Q: How does a small helical protein grip a surface where greasy side chains lie among acidic ones? The target is the thiosulfate sulfurtransferase GlpE from Oceanospirillaceae, and the binder is an 84-residue minibinder.

Target: MTYTCIDIADALPILEDNAAIVDIRDPASYQTSHMTNAISLNNDNVQEFIDSTDQERPIIVCCYHGNSSKGAAEYLASQGFKQVYSLNGGFSQWSAMFPEQCEAGQA

Starting binder: NEEEEKEVTKEEFKKELEEFVELMEKHRNAASKRMILFVREMQKFLKQIEKEEDASDEAIQERMRMFIEMARKQKRKILKAAKQ

Computed backbone of the complex, before any changes:
């Protein structure tokens, strides 16, 4: 089980293919702005996510800049997910390129 | 308005986009869905900045450079695939 690092251009068709987006940043950063439809993933809900998500479903892991998402992606791949991706540039690059494809969380 | 040490013009952005599209058309076998989707995003952005008189805004400059950098990566992939 391994993960793949992808650039924004690589993510576009994966997102069209119903990928799950998991955001591992702190809750305040997620609430301020995150990729549209991203799930905030943390220690409190990671096991529920693993248990409730089809292992065949693609997963894109997003952090601030694309570094810490590699460790989270590796962990999810170790749990049996077949298609796990770490987004290069993280939310910083995503929001700079596609500000219209971001949303705020509920307070 | 003296913040252009890394200056990109709308004309440069448009030229990069046109070059990318021409390369994809010339090498249809090497073009991919991700390249087509990325070109669509570049075209949307070009339409936005053509409405704007001033492309020197720092956020617009950064978006242009990011798009151009990624377009150049994909052009290199097309050319590499076409060699093979």
């Amino acid at each position: 089980m391994t993960y793949t690092c992808i650039d924004i251009a690589d993510a576009l068709p994966i997102l069209e293919d119903n990928a799950a987006i998991v955001d591992i940043r702190d809750p305040a950063s997620y609430q301020t702005s995150h990729m549209t439809n991203a799930i905030s993933l943390n220690n409190d809900n990671v096991q529920e996510f693993i248990d409730s998500t089809d292992q065949e479903r693609p997963i894109i892991v997003c952090c601030y800049h694309g570094n810490s998402s590699k460790g989270a992606a590796e962990y999810l791949a170790s749990q049996g997910f077949k298609q796990v991706y770490s987004l290069n540039g993280g939310f910083s690059q995503w929001s700079a390129m596609f500000p219209e494809q971001c949303e705020a969380g509920q307070a | 308005n003296e913040e252009e040490e890394k200056e990109v013009t709308k004309e440069e952005f448009k030229k990069e986009l046109e070059e990318f599209v021409e390369l994809m058309e010339k090498h249809r076998n090497a073009a991919s869905k991700r390249m087509i989707l990325f070109v669509r995003e570049m075209q949307k952005f070009l339409k936005q900045i053509e409405k704007e008189e001033d492309a020197s805004d720092e956020a617009i400059q950064e978006r242009m450079r990011m798009f151009i950098e990624m377009a150049r990566k994909q052009k290199r992939k097309i050319l590499k695939a076409a060699k093979q």

A: It has to cover nonpolar groups without stranding charged ones away from water. The target offers Ile8, Ala9, Leu12, Pro13, Ala96, Met97 and Phe98, bordered by Asp7, Asp10, Glu16, Asp17 and Glu100. The binder meets them with its second and third helices. All structures and binding effects here are computed predictions, not experimental findings. Each mutant is compared with the parent, the best design up to that point.

Q: The binder's Glu41, in helix 2, rests against the target's Phe98. Is E41P a good or bad idea for binding?

A: A good idea: predicted affinity rises, and this mutant becomes the parent. Pro41 still meets Phe98. Elsewhere, the binder's Met70 trades the target's Ile8 for Asp7 and Ala9, and its Gln74 reaches Ala9, while its Lys33 loses a salt bridge to Glu16 and its Arg34 leaves Asp10. Proline often disrupts helices, but here a nonpolar ring may suit the aromatic neighbor better than a carboxylate does.

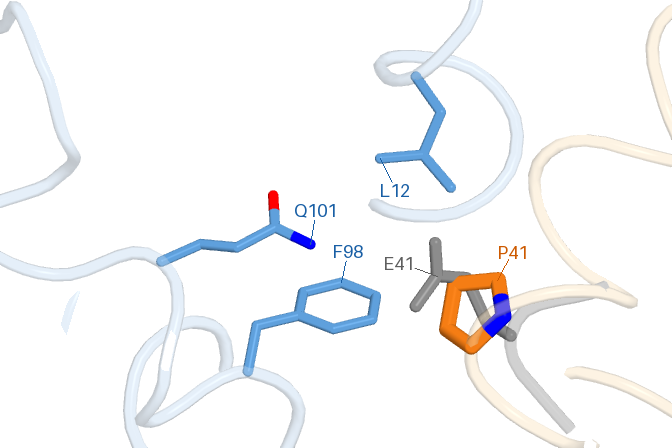
E41P near the target's Leu12, Phe98 and Gln101, with the old side chain gray, the new one orange and target residues blue. Here and below, any dashes link polar atoms that lie close in one sampled model; the discussion ignores those that don't recur across predictions.

Q: In this parent, Lys77 of helix 3 forms a salt bridge with the target's Asp10. Does K77M weaken or strengthen the association?

A: It weakens it greatly in the prediction, leaving no reliable binding arrangement. Methionine has similar reach but no charge, so the pairing with Asp10 is probably what matters.

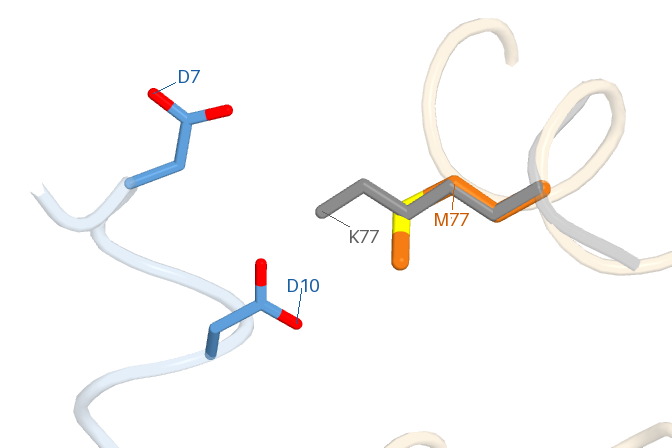
K77M overlaid on the parent's pose, beside the target's Asp7 and Asp10.

Q: The binder's Arg63, in helix 3, lies against the target's Met97 and Pro99, hydrogen-bonds to the Met97 backbone and pairs with Glu100. Would R63K make a poorer binder?

A: Yes, a far poorer one by prediction, and the model cannot place it with confidence. Charge alone seems insufficient. Arginine's broad guanidinium group can serve a backbone carbonyl and a carboxylate together, which is harder for lysine's single amine.

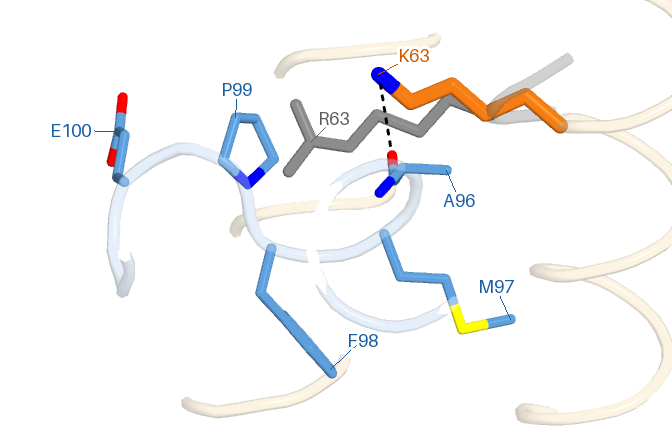
R63K beside the target's Met97, Pro99 and Glu100.

Q: Met70, in the binder's helix 3, touches the target's Asp7 and Ala9. How does M70Q change affinity?

A: It probably raises it a great deal, and the substitution is carried forward. Gln70 hydrogen-bonds to the backbone of the target's Ile8 and Ala9 and nestles against Ile8 and Met97. The binder's Gln74 also gains a hydrogen bond to Asp10, though its Met66 loses touch with Ala96. The amide likely satisfies backbone groups that methionine could not.

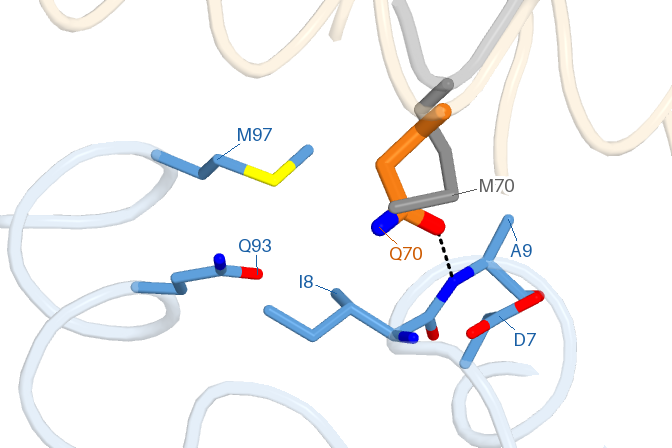
M70Q among the target's Asp7, Ile8, Ala9 and Met97.

Q: The binder's Phe38, in helix 2, sits on the target's Ala9 and Leu12. True or false: F38Y would boost affinity.

A: False; predicted affinity falls steeply, and no convincing complex emerges. The added hydroxyl may be crowded, or buried without a partner, on this nonpolar patch.

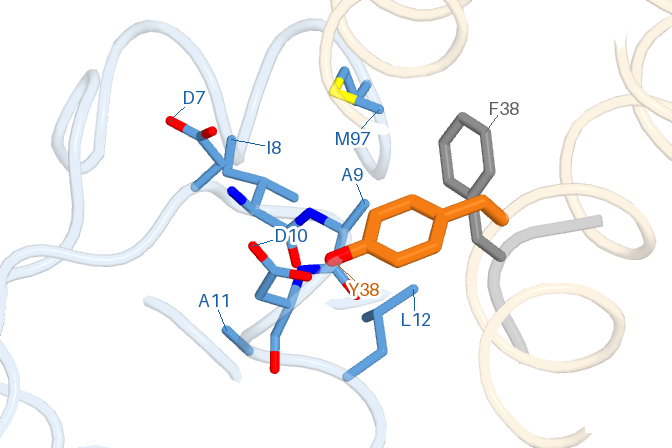
F38Y overlaid on the parent's pose, near the target's Ala9, Leu12 and Met97.

Q: Glu62, in the binder's helix 3, only grazes the target's Ala96. What does E62T do to the strength of the complex?

A: It weakens the modelled complex. Thr62 is just as marginal a contact. The binder's Met66 regains Ala96, but its Gln70 loses its hydrogen bond and packing with Ile8. Threonine branches close to the backbone and suits helices poorly, so it may disturb helix 3.

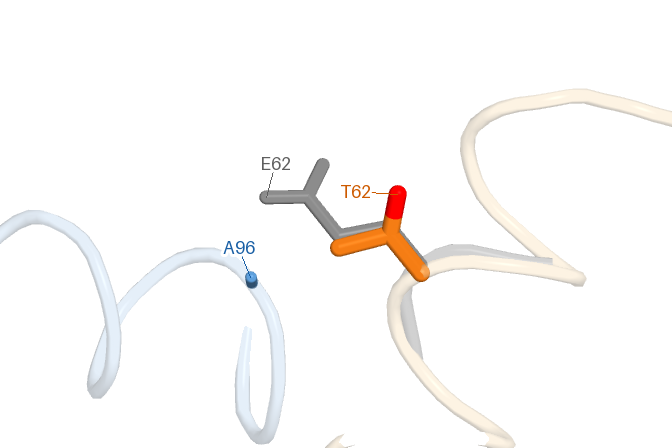
E62T beside the target's Ala96.

Q: The binder's Gln70 bonds to the backbone of the target's Ile8 and Ala9 and contacts Ile8 and Met97. Is Q70H a good or bad idea?

A: A bad idea; predicted binding drops sharply. His70 keeps Met97 but gives up the backbone bonds, instead touching and hydrogen-bonding to the target's Gln93. The binder's Phe38 picks up Met97. Polarity alone is apparently not enough: the rigid ring seems unable to reach where the flexible amide does.

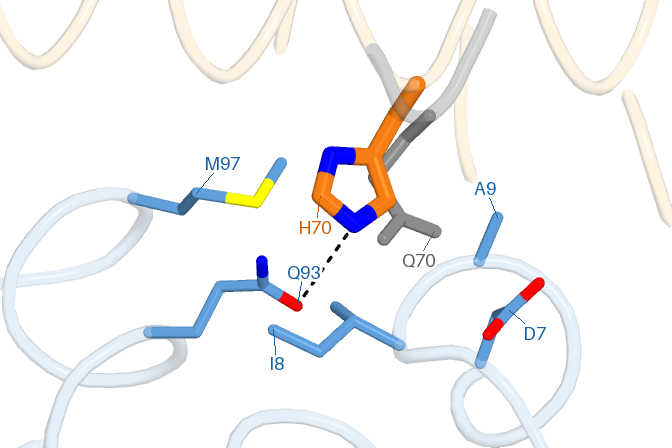
Q70H among the target's Ile8, Ala9, Gln93 and Met97.

Q: The binder's Arg63 now lies along the target's Ala96, Met97 and Pro99, still bonded to the Met97 backbone and Glu100. Does R63Y weaken or strengthen the association?

A: It is predicted to weaken it severely, with no dependable docked structure. Tyrosine is flat and can donate a hydrogen bond, but has no positive charge for Glu100. Taken with the lysine result, this suggests a need for both arginine's shape and its charge.

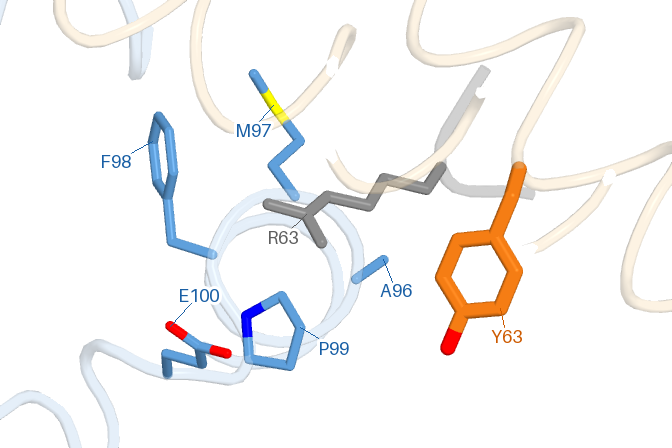
R63Y beside the target's Ala96, Met97, Pro99 and Glu100.

Q: Lys73, in the binder's helix 3, makes a salt bridge with the target's Asp7. Suppose K73E were present. Would the binder be poorer?

A: Yes, it is expected to be much poorer, and its placement becomes uncertain. Reversing the charge presumably turns attraction to Asp7 into repulsion.

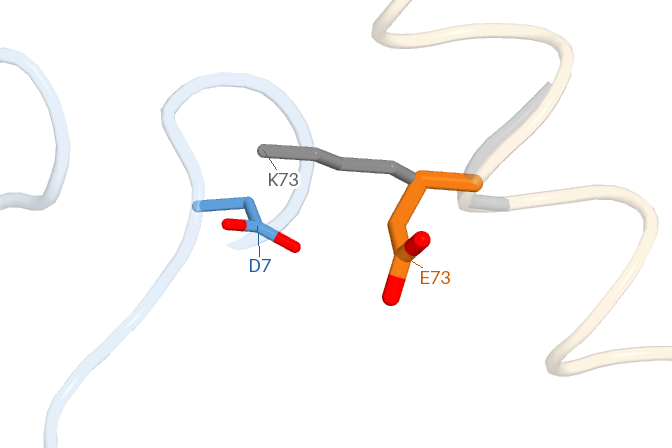
K73E overlaid on the parent's pose, beside the target's Asp7.

Q: The binder's Arg34, in helix 2, leans on the target's Pro13 and now pairs with Asp17. How does R34W change affinity?

A: It probably lowers it greatly; the model settles on no trustworthy complex. Tryptophan could in principle stack on proline, but it cannot replace the salt bridge, and its bulk may not fit.

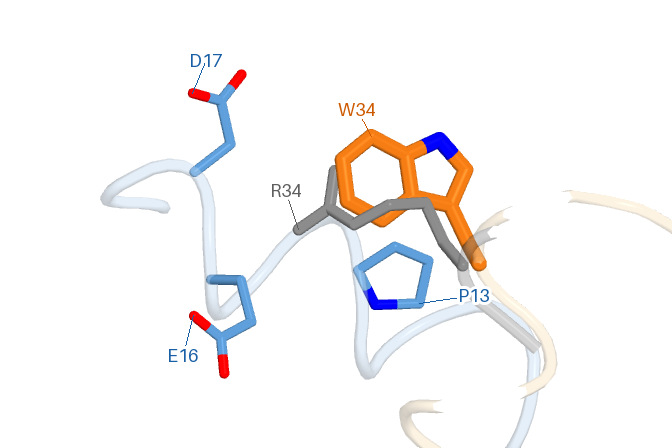
R34W near the target's Pro13, Glu16 and Asp17.

Q: Phe67, in the binder's helix 3, covers the target's Met97 and Phe98. True or false: F67Y would boost affinity.

A: False; computed affinity goes far down. Tyr67 keeps those contacts and even hydrogen-bonds to the Met97 backbone, and the binder's Phe38 gains Met97. But its Gln70 loses its bond and packing with Ile8. Accommodating the hydroxyl may shift the binder, so the new hydrogen bond costs more than it returns.

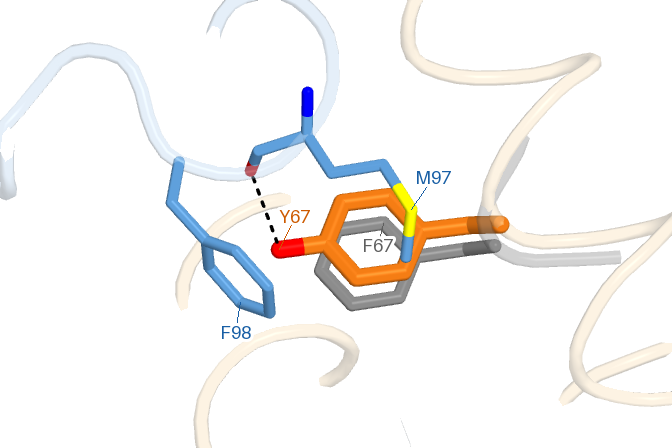
F67Y against the target's Met97 and Phe98.

Q: The binder's Leu37, in helix 2, fits against the target's Leu12, Pro13 and Glu16. What does L37E do to the complex?

A: It weakens it drastically in the model, which finds no credible way to seat the binder. A carboxylate here would likely face both greasy neighbors and the like charge of Glu16.

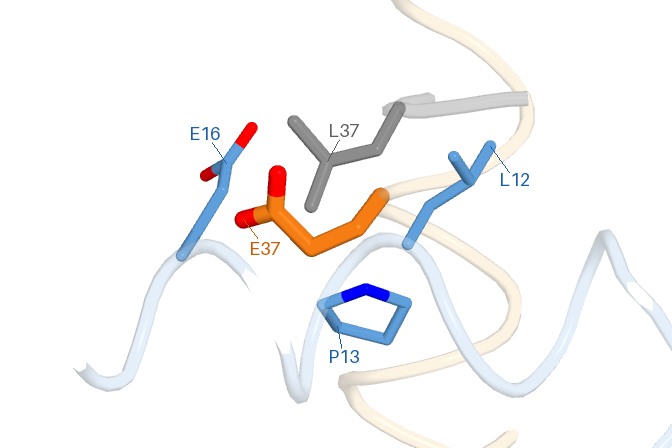
L37E beside the target's Leu12, Pro13 and Glu16.

Q: Met66, in the binder's helix 3, contacts the target's Gln93 and Met97. Is M66L a good or bad idea?

A: A good idea; predicted affinity rises, and this mutant is the new parent. Leu66 keeps the same partners, and the binder's Gln70 now also packs against Ala9. Leucine is less flexible and favors helices, so it may steady this stretch, though the contacts change too little to be sure.

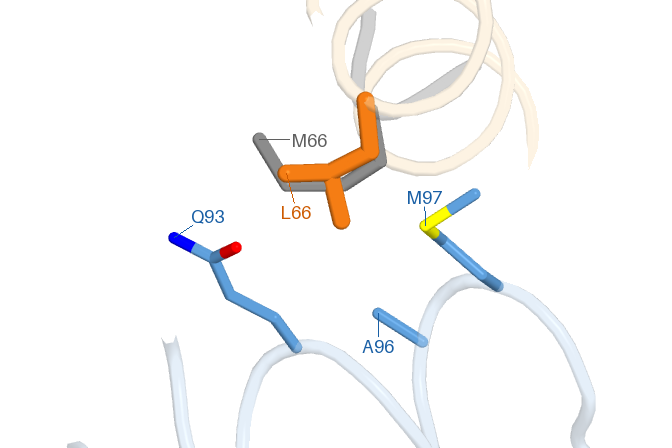
M66L near the target's Gln93, Ala96 and Met97.

Q: Glu2, in a loop at the binder's start, has no lasting contact with the target. Does E2N weaken or strengthen the association?

A: Neither, according to the prediction, so the parent stays. Asn2 also makes no steady contact, which is probably why losing the charge matters little.

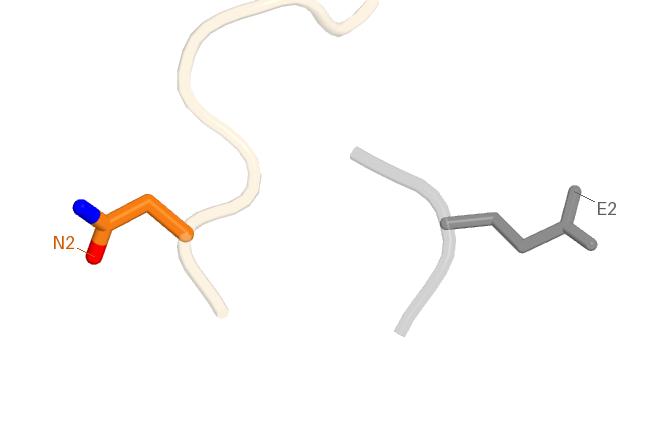
E2N with the parent overlaid on the mutant's pose, and no target residue close enough to draw.

Q: The binder's Gln43, in helix 2, has no regular partner on the target. Would Q43M make a poorer binder?

A: No, it is expected to be about as good as before, and it is not kept. Met43 finds no partner either, so its greasier side chain presumably has nothing on the target to cover.

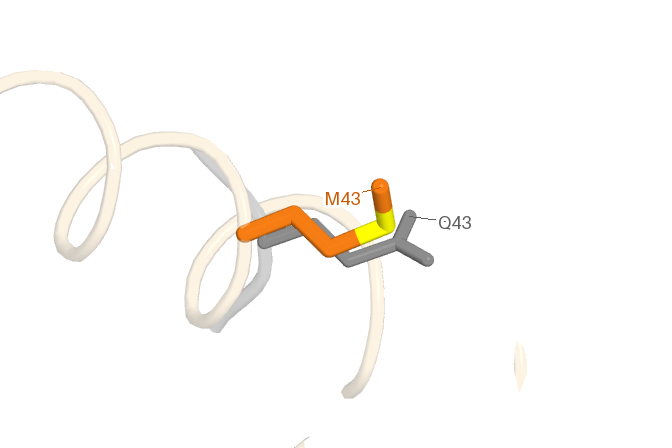
Q43M, with no target residue close enough to draw.

Q: Back to the binder's Glu62, which just brushes the target's Ala96. How does E62L change affinity?

A: It probably leaves it unchanged, and the parent stands. Leu62 does pack against Ala96, but such a small contact at the rim seems to add little.

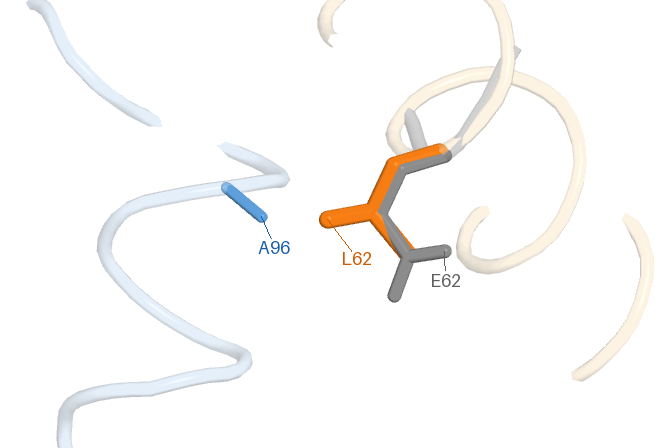
E62L beside the target's Ala96.

Q: True or false: E62K, replacing that same lightly touching glutamate, would boost affinity.

A: False; predicted affinity stays level, and Glu62 remains. Lys62 also rests on Ala96. Glutamate, leucine and lysine differ in charge but all suit helices, which fits the idea that threonine's trouble, in an earlier parent, was its shape.

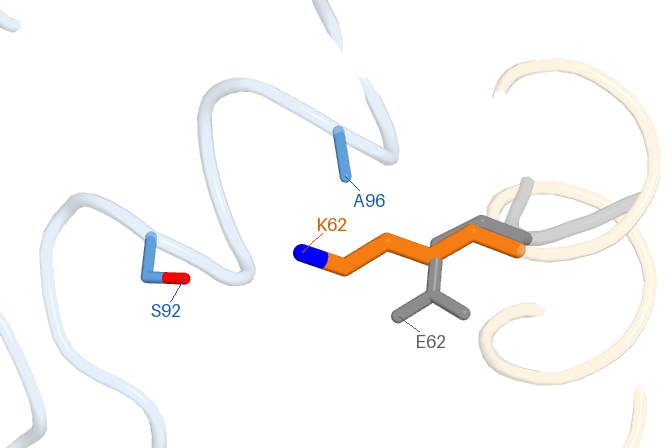
E62K near the target's Ser92 and Ala96.

Q: Which design comes out best?

A: The one carrying E41P, M70Q and M66L. It is predicted to bind far better than the starting binder, with a confidently modelled interface.

Final binder: NEEEEKEVTKEEFKKELEEFVELMEKHRNAASKRMILFVRPMQKFLKQIEKEEDASDEAIQERMRLFIEQARKQKRKILKAAKQ

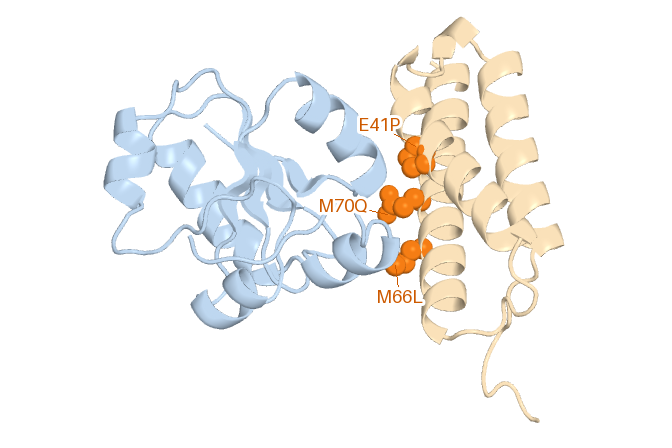
The final complex, with the target pale blue, the binder pale orange and the side chains changed by E41P, M66L and M70Q as orange spheres.

Q: What does this target want from a binder?

A: The predictions favor a nonpolar core: the binder's Leu37 and Phe38 over the target's Ala9, Leu12 and Pro13, and its Pro41, Leu66 and Phe67 over Met97 and Phe98. Beside these they favor glutamine at binder position 70, bonding to the backbone of Ile8 and Ala9, with the binder's Gln74 bonding to Asp10.

Around the core they favor positive charges facing the target's acids: Arg34 with Asp17, Lys73 with Asp7, Lys77 with Asp10, and arginine specifically at 63, for Glu100 and the Met97 backbone. Binder positions 2 and 43 tolerate the changes tried, and 62 accepts helix-friendly residues.

The predictions disfavor removing or reversing those positive charges, adding hydroxyls to the core phenylalanines, putting an acid at 37, and any substitution that pulls Gln70 away from the target's Ile8.